Engineer: The target is a DUF4158 domain-containing protein from Actinomycetes, possibly a single domain of it: MTSIERTAYPQFKRLTSARVLHAFFTPTAEETDWAQELARSPQALFALALALKCFQKMARFPSPEEISQVVVDHVRRCLGLAEDVEPDHRAASTAKWHRKKIRARQAWSMTSPGPG

The starting binder is a nanobody: QVQLQESGGGLVQAGGSLRLSCTASGRTDRVSAMGWFRQAPGKEREFVATVSTLINKTDYADSVKGRFTISRDNAKNTVYLQMNSLKPEDTAVYYCAAGRSLRSLRDGENAYWGQGTQVTVSS

Folding the sequences together gives this model.
């Protein structure tokens, strides 16, 4: 198995369409409730929701610098957060914990019994 | 452990107003929603209103929409219920509740509860 797949993966610049933004980066009510149960601050909730939506779209966790401002602004608006609320990406242990929770959530949805 | 202290109940004439307050103390770092339920004698406790402590979202029972307004002061860990245009049917013990999300709290799941405050609306 070669590493060819590592050179051809999606970039955030292709996610500028308003239709793509609303279709793929809008947290659902259930996702918002889940994030509320885990987060202890608006900034942590914001970071968790961004990580979830990015993982769902890209199958990986982009660095904070990689996430386009349009996506960040959209998620902030969807969550009803004030304009001065920024995602808290500062604590490495919190980011690691967020990723663990997201992987567990998405892995459960992917573990269907196979056909007999 | 979360402790909730209600105040502001009382007797009021139909058409009048009351404002309830509830202050949370203790381990409030996991409280992401606060709200109000009520229970009239011989009836089950019913949802009235909730507000998120993290995001700008509220939820109301249909029976109180347009008459009741929930608000919060996060600096004081306090929520308020402004009850206007009160009716005799609003007579109940009002309970403050705190929980981890708007939806789980609306369903009354895994909530912390206050002791309740009596609201009596005379005709």
């Amino acid at each position: 198995m070669t590493s060819i797949e590592r050179t051809a993966y999606p970039q955030f610049k292709r996610l500028t369409s308003a239709r793509v933004l609303h279709a793929f980066f809008t947290p659902t009510a259930e996702e918002t409730d889940w994030a509320q149960e885990l987060a202890r601050s608006p900034q942590a909730l914001f970071a968790l929701a961004l990580a979830l939506k990015c993982f769902q779209k890209m199958a990986r966790f982009p660095s904070p610098e990689e996430i386009s401002q349009v996506v960040v602004d959209h998620v902030r608006r969807c969550l009803g957060l004030a304009e001065d609320v920024e995602p808290d990406h500062r604590a490495a242990s919190t980011a690691k914990w967020h990723r663990k929770k997201i992987r567990a959530r998405q892995a459960w949805s992917m573990t269907s019994p196979g056909p007999g | 452990q979360v402790q909730l202290q209600e105040s502001g109940g009382g007797l009021v004439q139909a058409g009048g107003s009351l404002r309830l307050s509830c202050t949370a103390s203790g381990r409030t770092d996991r409280v992401s929603a606060m709200g109000w339920f009520r229970q009239a004698p011989g009836k089950e406790r019913e949802f009235v209103a909730t507000v998120s402590t993290l995001i700008n979202k509220t939820d109301y029972a249909d029976s109180v929409k347009g008459r009741f307004t929930i608000s919060r002061d996060n600096a004081k860990n306090t929520v308020y219920l402004q009850m206007n245009s009160l009716k005799p049917e609003d007579t109940a013990v009002y309970y403050c509740a705190a929980g981890r999300s708007l939806r789980s709290l609306r369903d009354g799941e895994n909530a912390y509860w206050g002791q309740g405050t009596q609201v009596t609306v005379s005709s």

Where does it sit?

Analyst: Every structure and binding effect here is computed, not measured. Numbering is sequential along each chain, without an antibody scheme. The target offers an acidic helix bearing E30, D33, Q36 and E37, a loop from A39 to S41, and a hydrophobic patch of P42, L45, L79 and L81. The binder's CDR3 lies against the acidic helix, CDR2 covers the patch, and CDR1 reaches target Q36 and R40.

Engineer: Take the binder mutations R30G+L102S. R30 sits near the like charge of target R40, and L102 grazes target D33 and Q36. What happens?

Analyst: The variant ranks lower than the start, which remains the working design. It has no reliable placement on the target, so contacts cannot explain why removing a possible repulsion fails to pay in this pair.

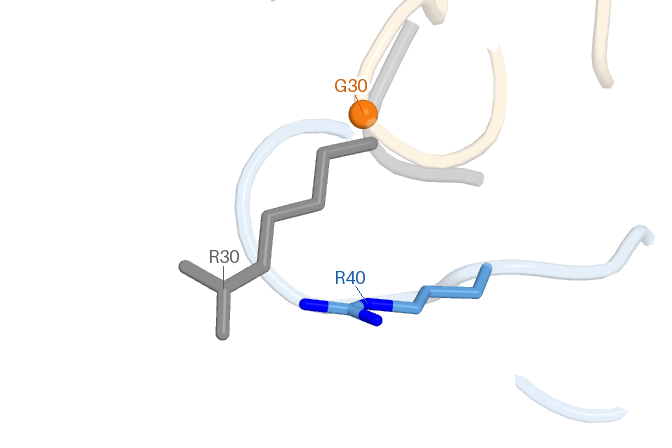
R30G beside target R40, with the old side chain gray, the new one orange and target residues blue. Only one of the repeated predictions is pictured each time, with dashes for its possible hydrogen bonds; the text follows the consensus of the predictions, so the two can differ.

Engineer: What about I55V+S104L? I55 rests against target L45, L79 and L81, while S104 just brushes target E37.

Analyst: It is far inferior by the score, and its pose is uncertain. Valine is one carbon shorter than isoleucine and may fill the space among those leucines less well, though S104L could contribute.

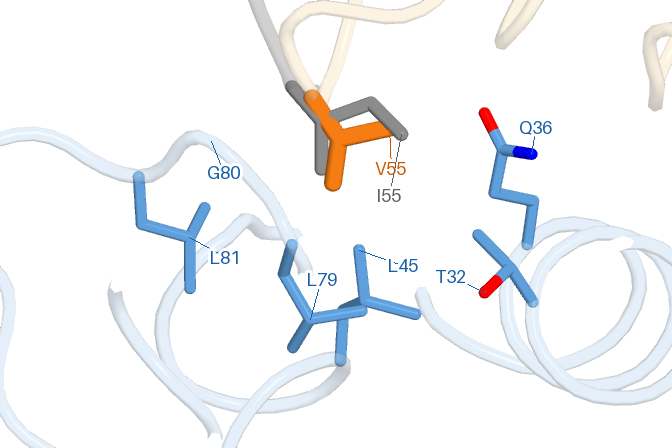
I55V with target T32, Q36, L45, L79, G80 and L81.

Engineer: L102S+A111V changes the leucine near target D33 and Q36, plus an alanine with no consistent target contact. How does it fare?

Analyst: The pair is computed to be unfavorable. No dependable binding geometry emerges, and since neither original residue touches much, the cause stays open.

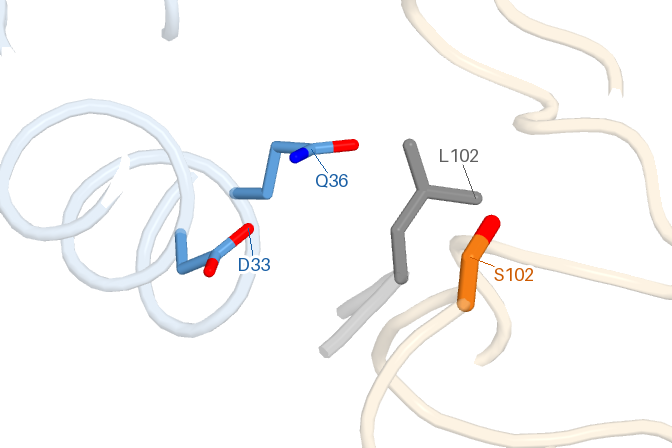
L102S with target D33 and Q36.

Engineer: And S52T+S101N? S52 hydrogen-bonds to target Q36, while S101 lies against target D33 and E37 and hydrogen-bonds to the latter.

Analyst: This ranks lower, without a settled pose. Both replacements can still form hydrogen bonds, so their extra bulk or altered geometry may be the difficulty.

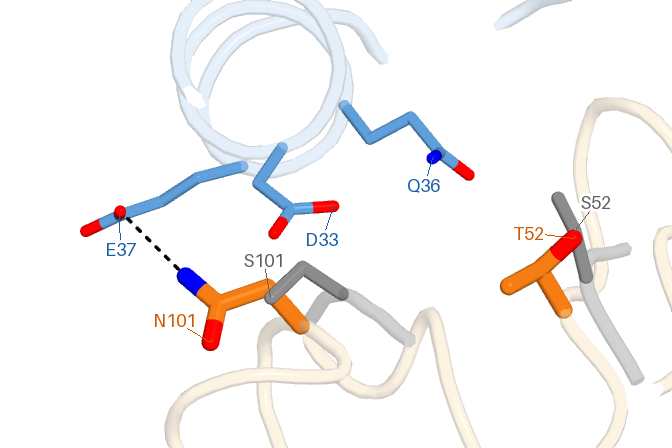
S52T+S101N with target D33, Q36 and E37.

Engineer: L54Q+S104Y replaces the leucine lying on target S41, P42 and L45, and the serine at the edge of target E37. What is the result?

Analyst: It is computed to be strongly unfavorable, with no clear placement. Polar glutamine is plausibly a poor partner for proline and leucine, but the tyrosine's effect cannot be separated out.

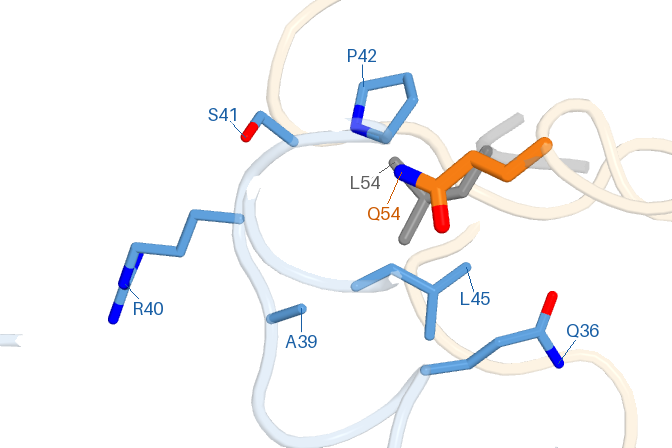
L54Q with target Q36, A39, R40, S41, P42 and L45.

Engineer: How about S32D+L54W? S32 hydrogen-bonds to the backbone of target Q36, and L54 covers target S41, P42 and L45.

Analyst: The variant ranks far lower, and its contacts are unresolved. Aspartate brings negative charge toward an acidic helix and cannot donate a hydrogen bond as serine does. That is a possible cause, though the pair does not isolate it.

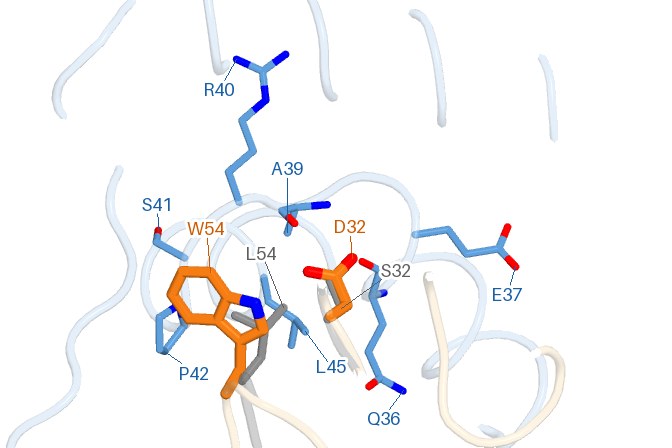
S32D+L54W laid onto the working design's pose, with target Q36, E37, A39, R40, S41, P42 and L45.

Engineer: S32N+S101D alters the serines bonded to the target's Q36 backbone and to E37. Where does it land?

Analyst: Far inferior by the score. There is no trustworthy pose, but an aspartate at binder position 101 would probably be repelled by target D33 and E37.

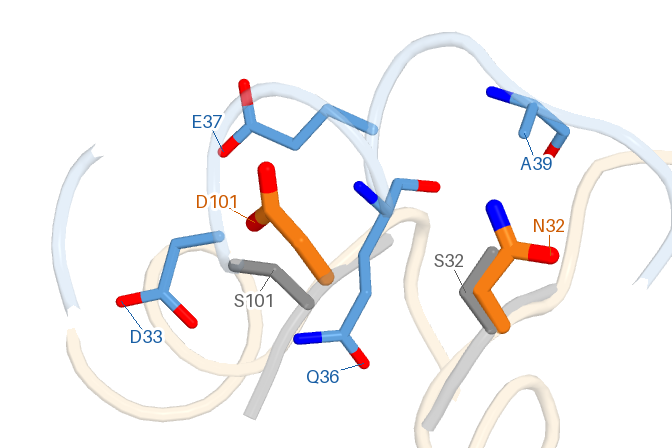
S32N+S101D laid onto the working design's pose, with target D33, Q36, E37 and A39.

Engineer: Consider T53L+N56G. T53 has no lasting target contact, while N56 leans on target G80 and shares a backbone hydrogen bond with it.

Analyst: That ranks lower, with the binding geometry undetermined. Glycine retains the backbone groups, but its flexibility might loosen CDR2. The leucine could also disturb the loop.

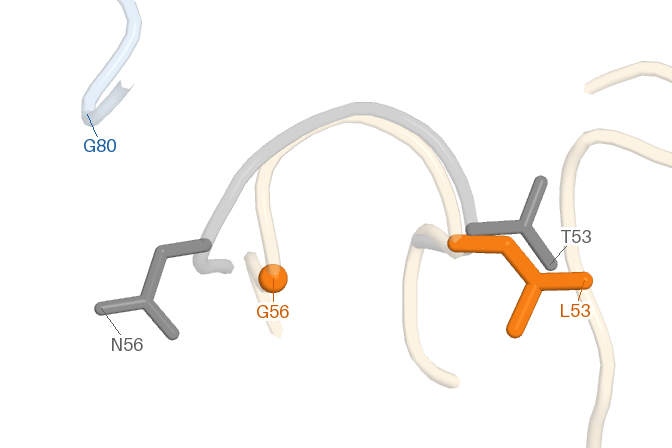
T53L+N56G with target G80.

Engineer: What does R100K+L102S do? R100 skims target Q36 and E37, and L102 skims target D33 and Q36.

Analyst: It ranks about level, so the working design stays. K100 settles against target E37, S102 only grazes Q36, and binder I55 loses its contact with target L81. Serine at 102 is evidently tolerable in this combination.

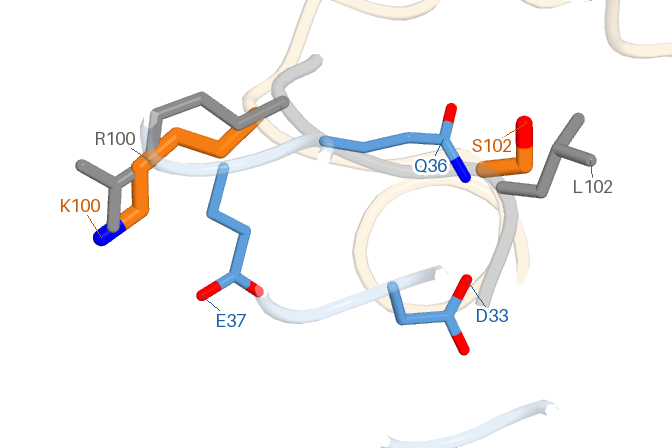
R100K+L102S with target D33, Q36 and E37.

Engineer: And S32Q+S101T, at the serines that bond to the target's Q36 backbone and to E37?

Analyst: It is computed to be unfavorable, and no firm pose results. Threonine keeps a hydroxyl but adds a branch, and glutamine is much longer than serine, so either might crowd the helix.

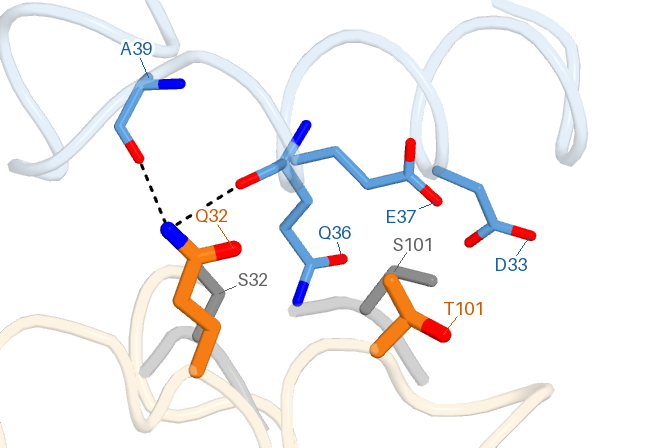
S32Q+S101T with target D33, Q36, E37 and A39.

Engineer: R100F+L102N revisits the light contacts with target D33, Q36 and E37. How does it compare?

Analyst: It is essentially tied by the score and is not kept. F100 remains peripheral, while N102 hydrogen-bonds to target Q36. The backbone of binder S32 also bonds to Q36, and binder K57 gains a salt bridge with target D33. Added polar contacts need not improve predicted binding, perhaps because they replace bonds to water.

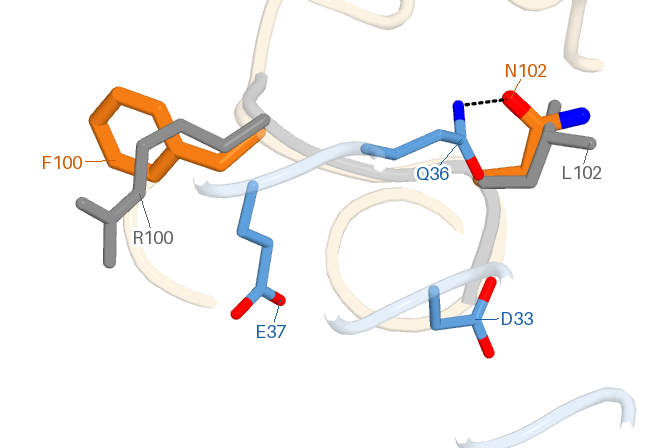
R100F+L102N with target D33, Q36 and E37.

Engineer: What of I55V+K57R? I55 sits among target L45, L79 and L81, and K57 lightly meets target C78 and L79.

Analyst: The variant is inferior by the score and cannot be placed reliably. Both variants carrying I55V fall behind, which suggests the patch prefers isoleucine, although each includes another mutation.

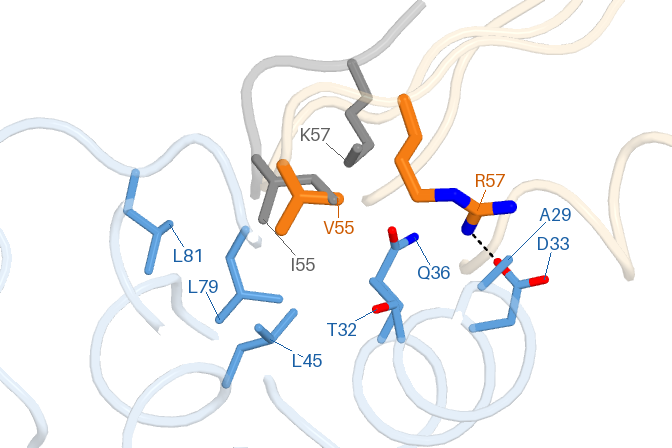
I55V+K57R with target A29, T32, D33, Q36, L45, L79 and L81.

Engineer: L54I+S101I changes the leucine on target S41, P42 and L45, and the serine bonded to target E37. What follows?

Analyst: It ranks much lower, leaving the pose in doubt. Isoleucine at 101 removes a hydroxyl beside acidic residues, and at 54 it moves the branch closer to the backbone. Either could spoil the fit.

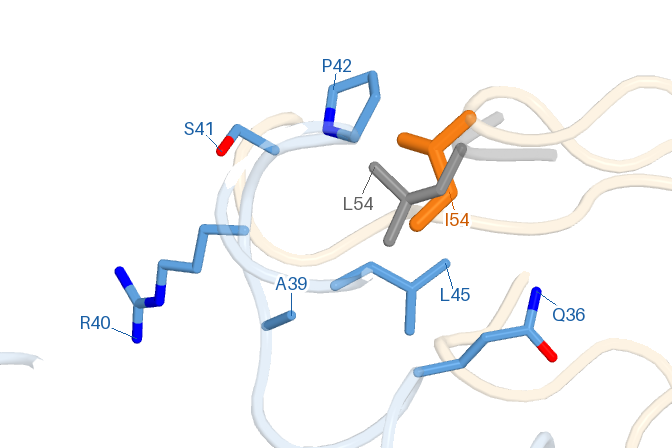
L54I with target Q36, A39, R40, S41, P42 and L45.

Engineer: How about L54W+R100H? L54 contacts target S41, P42 and L45, and R100 skims target Q36 and E37.

Analyst: This is far superior by the score and becomes the working design. W54 keeps the leucine's partners and extends over target A39 and R40, while H100 has no persistent contact. Binder N56 shifts its backbone bond from target G80 to L79, K57 forms a salt bridge with target D33, and L102 settles on target Q36. Binder S32 loses its bond to the Q36 backbone, and S101 fits less closely against target E37.

The broad indole ring probably helps by covering more surface, though R100H may share the credit. The earlier result for S32D+L54W now points toward the aspartate, or toward tryptophan needing the right partner.

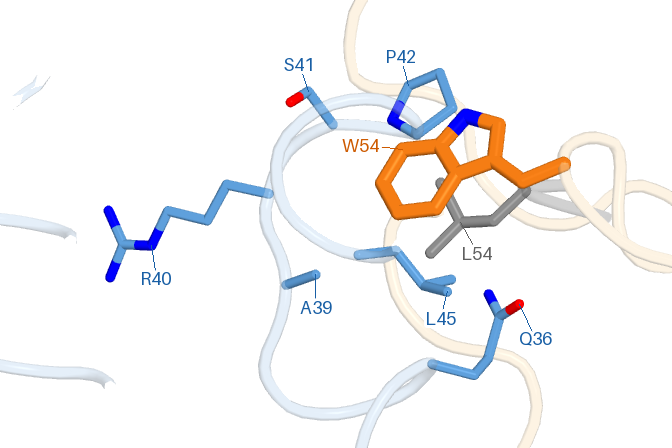
L54W with target Q36, A39, R40, S41, P42 and L45.

Engineer: On that background, what does S32N+S101L do? S32 now only brushes target Q36, and S101 still hydrogen-bonds to target E37.

Analyst: It is computed to be highly unfavorable. N32 touches and hydrogen-bonds to target Q36, and L101 lies against Q36 and E37. However, the serine's bond is gone, binder L102 loses its Q36 contact and its backbone bond to E37, and binder R103 comes off E37. The larger residues may displace their CDR3 neighbors.

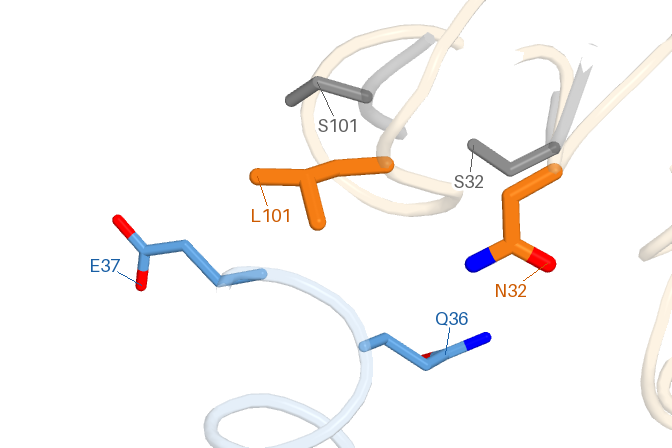
S32N+S101L with target Q36 and E37.

Engineer: And N56R+L102S? N56 touches target G80 and bonds backbone to backbone with L79. L102 rests on target Q36, its backbone bonded to E37.

Analyst: The variant ranks higher, and both mutations carry forward. R56 keeps the asparagine's contacts and adds a hydrogen bond to the backbone of target R77. S102 bonds to target Q36 through both side chain and backbone. Binder S32 also bonds to Q36, and H100 to the backbone of target Q36 and E37, while binder I55 and R103 lose contact with Q36 and E37, respectively. Arginine's reach and the richer polar network are both plausible contributors.

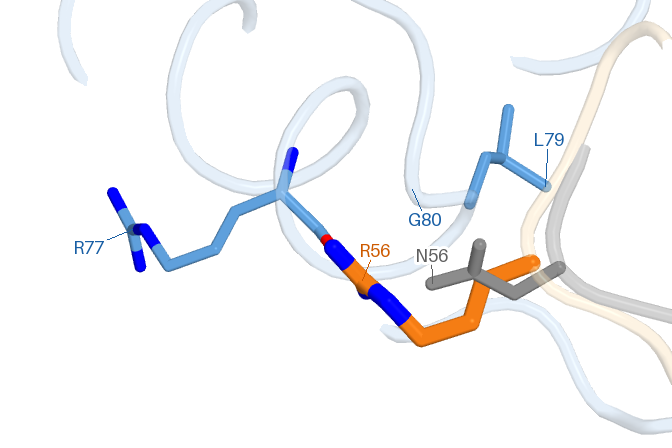
N56R with target R77, L79 and G80.

Engineer: What about D29K+R30G? D29, initially salt-bridged to target R40, now just grazes it. R30 lies against R40 despite their like charges.

Analyst: The ranking is about unchanged, and neither is adopted. K29 has no stable contact, and G30 scarcely meets target R40. These side chains appear to contribute little here, unless their effects cancel.

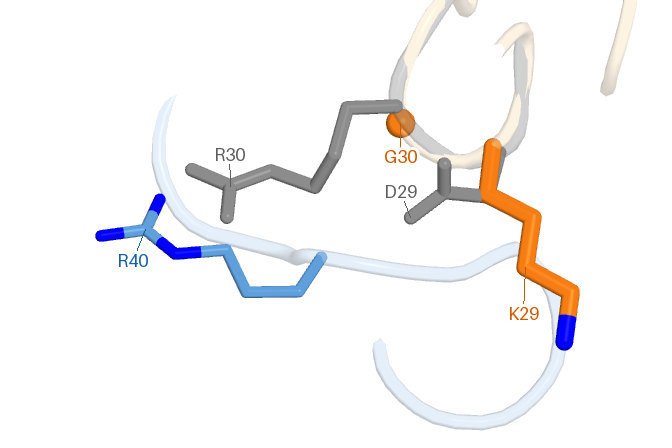
D29K+R30G with target R40.

Engineer: R30G+R56G changes the arginine against target R40 and the one engaging target R77, L79 and G80. How does it fare?

Analyst: It is greatly inferior by the score, with no dependable pose. Because R30G is tolerated alongside D29K, suspicion falls on R56G. Glycine has no side chain to reach target R77 and may slacken CDR2, consistent with the earlier N56G variant.

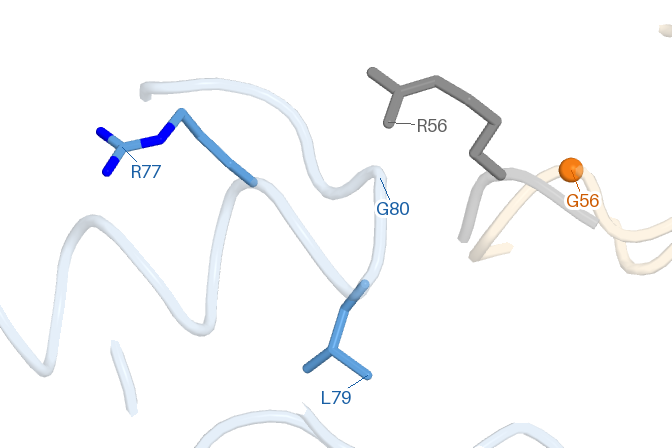
R56G with target R77, L79 and G80.

Engineer: And S102N+S104I? S102 bonds to target Q36 through backbone and side chain, and S104 brushes target E37.

Analyst: The pair is computed to be favorable and joins the working design. N102 preserves the bonding to target Q36, and I104 remains at the fringe of E37. Binder R103 gains salt bridges with target E30 and E37, while S101 loses its hydrogen bond to E37. The benefit may be indirect, with CDR3 presenting R103 better, and neither mutation can be credited alone.

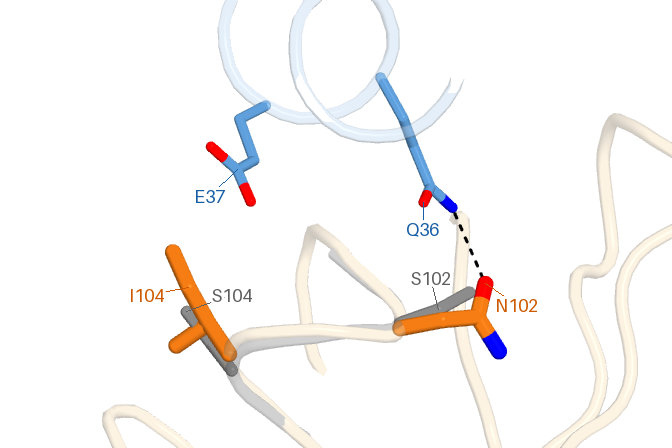
S102N+S104I with target Q36 and E37.

Engineer: Which design is best overall?

Analyst: It carries L54W+N56R+R100H+L102N+S104I, ranks far higher than the start and has a confidently predicted interface: QVQLQESGGGLVQAGGSLRLSCTASGRTDRVSAMGWFRQAPGKEREFVATVSTWIRKTDYADSVKGRFTISRDNAKNTVYLQMNSLKPEDTAVYYCAAGHSNRILRDGENAYWGQGTQVTVSS

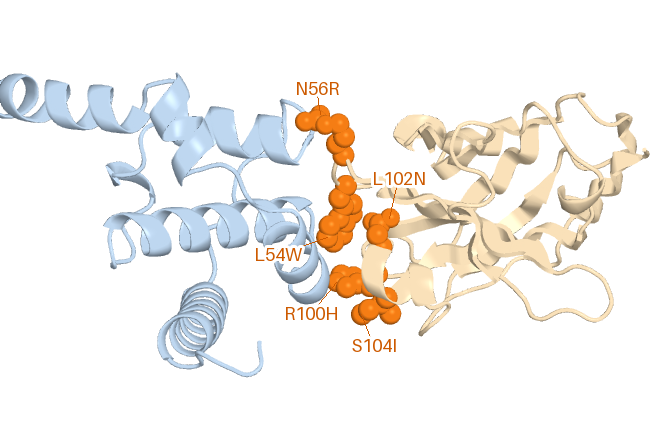
The whole final complex, with the target pale blue, the binder pale orange and side chains that differ from the start as orange spheres.

Engineer: What does this target want from a binder?

Analyst: In CDR2, the predictions favor broad hydrophobic coverage: tryptophan at 54 across target A39 to P42 and L45, and isoleucine at 55 among target L45, L79 and L81. Beside them, arginine at 56 reaches the target's R77 backbone while its own backbone pairs with L79.

Along the acidic helix, they favor positive charges and hydrogen-bonding groups. Binder K57 pairs with target D33, and R103 with target E30, D33 and E37. Binder S32 and N102 bond to target Q36, H100 bonds to the target backbone at Q36, E37 and A39, and a small serine at 101 fits against the helix. Positions 29 and 30 seem more forgiving.

The predictions disfavor larger or acidic residues at binder positions 32 and 101, glutamine or isoleucine at 54, valine at 55 and glycine at 56. All these mutations come in pairs, so each preference at a single position remains an inference.